User: The target is phosphoribosylformylglycinamidine synthase subunit PurQ: MKFAVIQFPGSNCDLDMLHAIRDSLGEEAEYIWHAETSLAGFDAVLLPGGFSYGDYLRTGAIAKFSSIMPEVLRFAEMGKPVLGVCNGFQILTEIGLLPGALIRNNNLHFICKTVPLRVANASTMFTELYEEGEIIQVPVAHGEGNYYCDDETLLKLKENNQIVFTYDSVNPNGSRADIAGIVNERGNVLGMMPHPERAVEEIIGGTDGLRLFESVVKAWKEEQVNA

The starting nanobody, numbered sequentially along its chain, is: EVQLVESGGGTVQPGGSLRLSCEVSGTIRKIRIMGWDRQAPGKQRELVATITNKGGIKYADSVKGRFAISRDKDKNTVYLEMNNLKPEDTAVYYCDVRYVLLGGFGMPRSWGQGTQVTVSS

Advisor: All structures and binding effects here are computed predictions rather than laboratory measurements.

User: Is Arg32Ala with Phe105Ile a favourable change to the binder?

Advisor: No, it is predicted to be strongly unfavourable. In CDR1, Arg32 hydrogen-bonds to the target's Ser123 backbone and forms a salt bridge with Glu128. In CDR3, Phe105 rests against a largely hydrophobic target patch: Pro81, Met125, Ala219, Trp220 and Glu223. With both side chains shortened, the binder cannot be placed reliably, and either loss could be responsible.

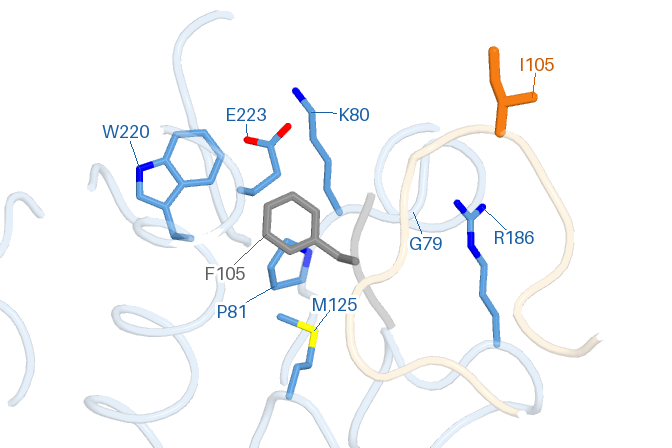
Phe105Ile overlaid on the earlier pose, with the old side chain gray, the new one orange, and target residues including Pro81, Met125 and Trp220 blue. Here and below, any dashes link polar atoms that lie close in one sampled model; the text goes by what most predictions agree on, which may be fewer bonds.

User: If the binder carried Thr52Asp and Met107Leu, would binding get stronger?

Advisor: No, it is expected to weaken sharply. Thr52 grazes target Ser123 and Glu132, while Met107 lies against target Thr124, Asn161 and Gly187 and pairs backbones with Arg186. No dependable pose emerges afterwards. Aspartate might repel Glu132, but this design cannot separate the mutations.

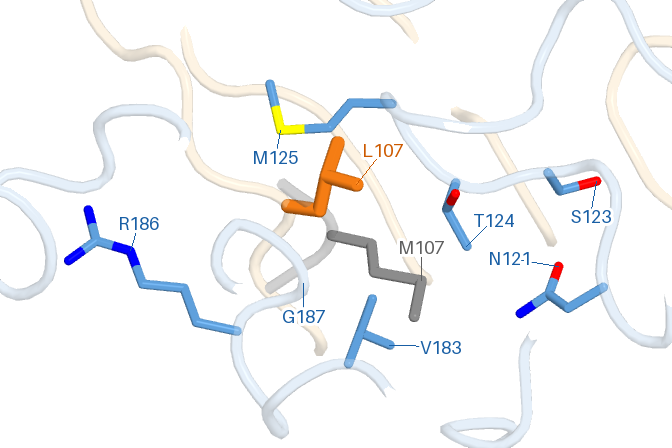
Met107Leu near target Thr124, Arg186 and Gly187.

User: Does binding survive Lys58Gln, Gly104Arg and Phe105Met intact?

Advisor: Yes, and predicted binding improves, making this the running best. Met105 covers the same patch as phenylalanine, plausibly because it is also hydrophobic and can flex to fit. Position 104 still only brushes target Glu223, and position 58 trades faint contacts with target Ala120 and Glu132 for Lys158 and Asn161.

Elsewhere, binder Arg29 swaps its salt bridge to target Glu222 for a bond to that residue's backbone and leaves Glu223, while binder Arg32 loses its Ser123 bond. These contacts single out no mutation as the cause.

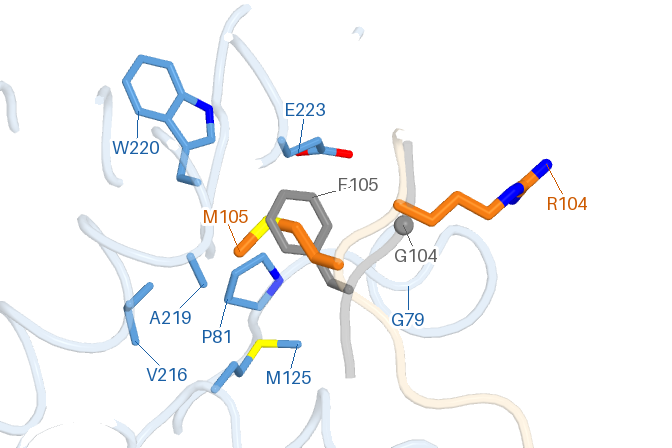
Phe105Met and Gly104Arg with target Pro81, Met125, Trp220 and Glu223.

User: Relative to the running best, would Met105Phe and Met107Asp raise or lower binding?

Advisor: Lower it greatly, the predictions say, leaving no trustworthy pose. Met105 occupies the hydrophobic patch, and Met107 now only skims target Ser123, Glu185, Arg186 and Gly187. Since the starting design accommodates Phe105, suspicion falls on placing an acid near Glu185, though that is an inference.

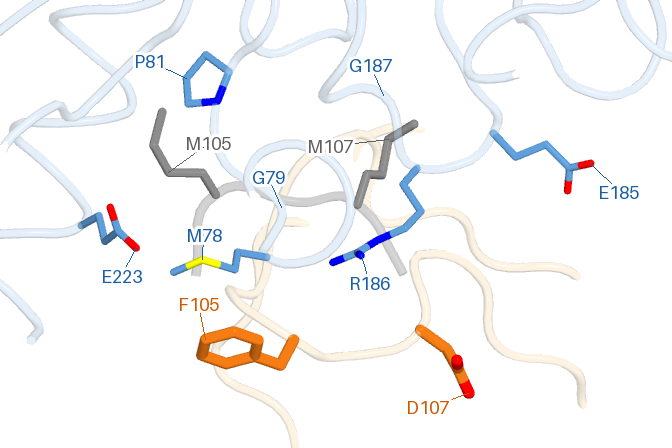
Met105Phe and Met107Asp overlaid on the earlier pose, near target Pro81, Glu185 and Arg186.

User: Is the design with Gly56Ala, Ile57Leu and Leu101Gly an improvement or a regression?

Advisor: A large predicted regression. Ala56 presses on target Glu132, which glycine only grazed, position 57 still lacks a steady contact, and Gly101 newly skims the target around Gly79. The binder shifts, gaining some contacts but losing those of its Arg29 with target Glu222 and its Arg32 with target Thr124. Removing one glycine and adding another may change the loops' preferred shapes.

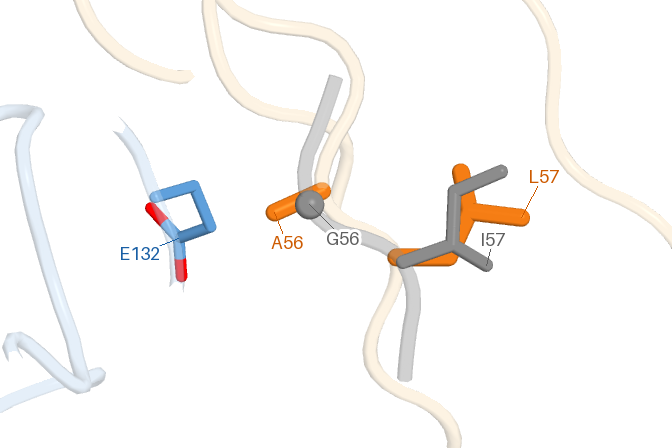
Gly56Ala and Ile57Leu with target Glu132.

User: Could Gly56Asp, Arg98Met and Gly103Asp give a tighter hold?

Advisor: No, the modelled hold is much looser, with no reliable placement. Arg98 hydrogen-bonds to target Asn161 and the Asn160 backbone, which methionine's side chain cannot replicate. The glycines lie beside target Glu132 and Glu223, where aspartates could add repulsion.

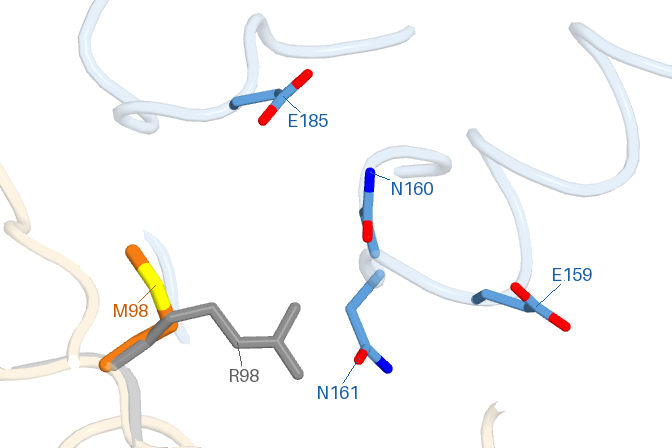
Arg98Met overlaid on the earlier pose, near target Asn160 and Asn161.

User: Would Arg32Ser with Asn53Ser be favourable for binding?

Advisor: No, it is computed to be very unfavourable, and the pose becomes uncertain. Arg32 leans on target Ser123 and Thr124 and pairs with Glu128, while Asn53 hydrogen-bonds to that same Ser123. Serine lacks arginine's reach and charge, a plausible but unisolated cause.

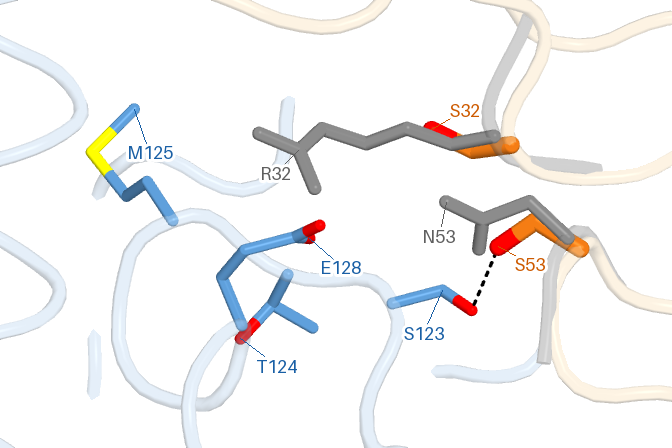
Arg32Ser and Asn53Ser with target Ser123, Thr124 and Glu128.

User: With Arg32Tyr, Ile33Thr and Met105Tyr, would binding strengthen?

Advisor: No, it is predicted to weaken severely. Tyr32 cannot keep the salt bridge to target Glu128, Thr33 offers less surface where isoleucine meets target Asn161, and Tyr105 brings a hydroxyl to the hydrophobic patch. Without a credible new pose, these remain possible explanations.

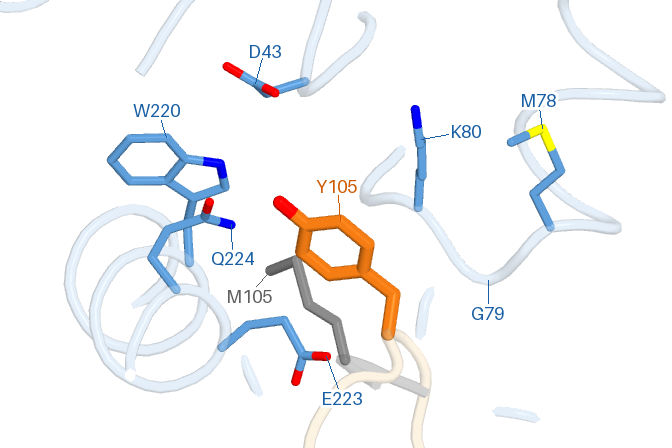
Met105Tyr near target Gly79, Trp220 and Glu223.

User: Does binding withstand Ile33Thr, Asn53Glu and Gly56His?

Advisor: No, computed binding falls steeply. Thr33 gives up target Asn161 and merely brushes Ser123. Glu53 loses the Ser123 hydrogen bond and sits near target Glu128, suggesting charge repulsion. His56 settles against target Glu132 and CDR3 gains contacts, apparently without compensating.

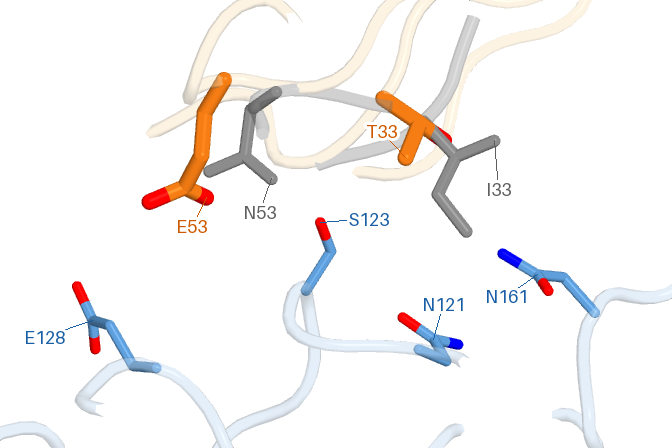
Ile33Thr and Asn53Glu with target Ser123, Glu128 and Asn161.

User: Would Ile57Leu and Pro108Asp be expected to raise or lower binding?

Advisor: Raise it substantially, by prediction, so this becomes the running best. Neither position contacts the target steadily before or after, so their own contacts do not explain the gain. Elsewhere, binder Arg29 recovers its salt bridge with target Glu222 and its contact with Glu223, and binder Arg32 again bonds to the target's Ser123 backbone. The effect may be indirect, and neither mutation can be credited alone.

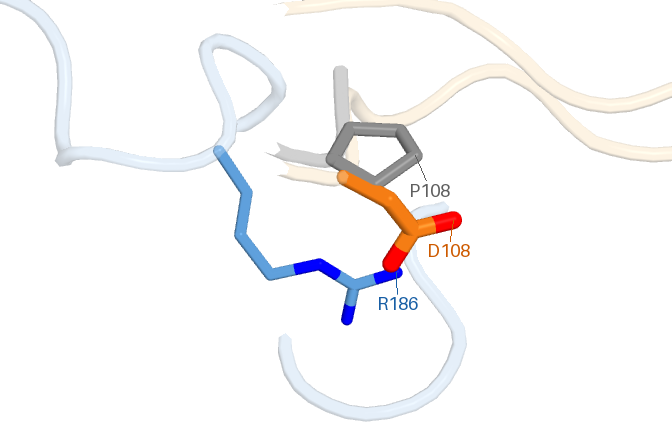
Pro108Asp with target Arg186.

User: Are Lys30Tyr, Arg98Tyr and Gly103Met together an improvement or a regression?

Advisor: A major regression in modelled binding. Lys30 forms salt bridges with target Glu128 and Glu222, whereas Tyr30 hardly reaches Glu222. Tyr98 keeps the bond to the target's Asn160 backbone but loses the packing there and the Asn161 bond. Met103 gains contact with target Ala227, probably too little to offset those polar losses.

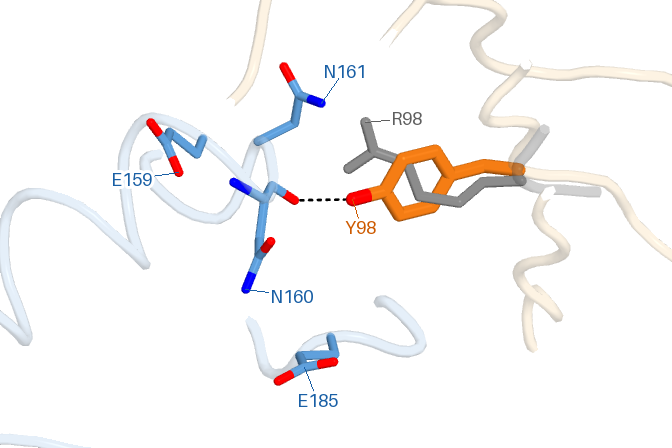
Arg98Tyr beside target Asn160 and Asn161.

User: Could Asn53Gly, Arg98Glu and Gly106Arg tighten the hold?

Advisor: No, a far looser hold is expected, with no convincing pose. Gly53 removes the side chain that bonds to target Ser123, and Glu98 replaces a hydrogen-bond donor with an acceptor beside target Asn160. Gly106 pairs backbones with target Gly79, and whether arginine preserves that is unclear.

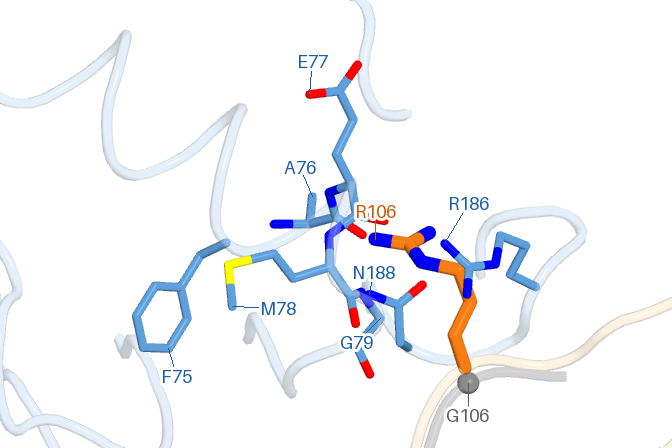
Gly106Arg overlaid on the earlier pose, near target Gly79, Arg186 and Asn188.

User: Is Met107Leu with Asp108Ser a favourable change?

Advisor: It is neutral in the predictions, so the running best stays. Leu107 retains methionine's packing and backbone pairing with target Arg186, although another bond to Arg186 disappears, as does binder Gly106's bond to target Gly79. Ser108, like aspartate, has no steady partner, suggesting that a negative charge is unnecessary there.

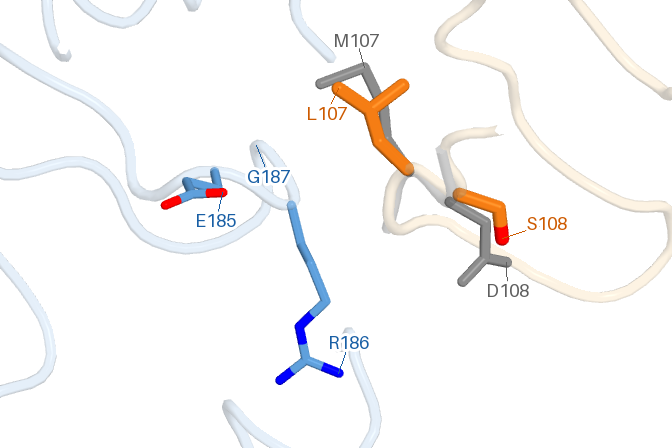
Met107Leu and Asp108Ser with target Glu185, Arg186 and Gly187.

User: If the binder carried Asn53Ile and Gly106Phe, would it bind more strongly?

Advisor: No, predicted binding stays about the same, and neither mutation is kept. Ile53 loses the hydrogen bond to target Ser123, while Phe106 exchanges a backbone bond for packing against target Gly79, Arg186 and Asn188. Both positions may be tolerant, or a gain may cancel a loss.

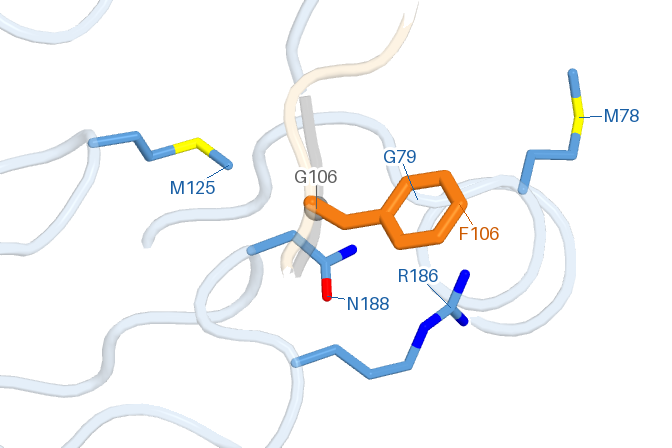
Gly106Phe with target Gly79, Arg186 and Asn188.

User: Which design is best overall?

Advisor: The one carrying Ile57Leu, Lys58Gln, Gly104Arg, Phe105Met and Pro108Asp, which has a confidently modelled interface and far better predicted binding than the start: EVQLVESGGGTVQPGGSLRLSCEVSGTIRKIRIMGWDRQAPGKQRELVATITNKGGLQYADSVKGRFAISRDKDKNTVYLEMNNLKPEDTAVYYCDVRYVLLGRMGMDRSWGQGTQVTVSS

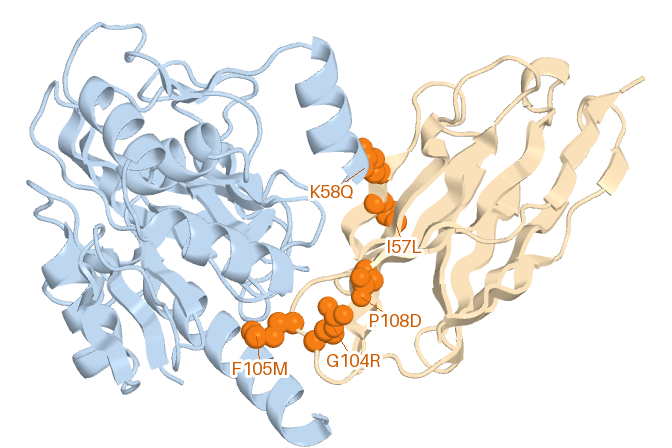
The final complex, with the target pale blue, the binder pale orange and side chains differing from the start as orange spheres.

User: What does this target want from a binder?

Advisor: The predictions favour long, positive CDR1 side chains, Arg29, Lys30 and Arg32, facing target Glu128 and Glu222. They also favour hydrogen-bond donors: binder Arg98 meets target Asn160 and Asn161, and binder Lys54, never mutated, meets the target backbone at Ala122, Glu128 and Tyr130. Binder position 105 suits a hydrophobic side chain such as methionine against target Pro81, Met125 and Trp220, while 107 accepts methionine or leucine beside target Arg186.

Designs fare poorly when they remove the positive charge at binder positions 30, 32 or 98, or put acids near target glutamates at 52, 53, 56, 103 or 107. Because every design combines mutations, these preferences for individual positions remain inferences.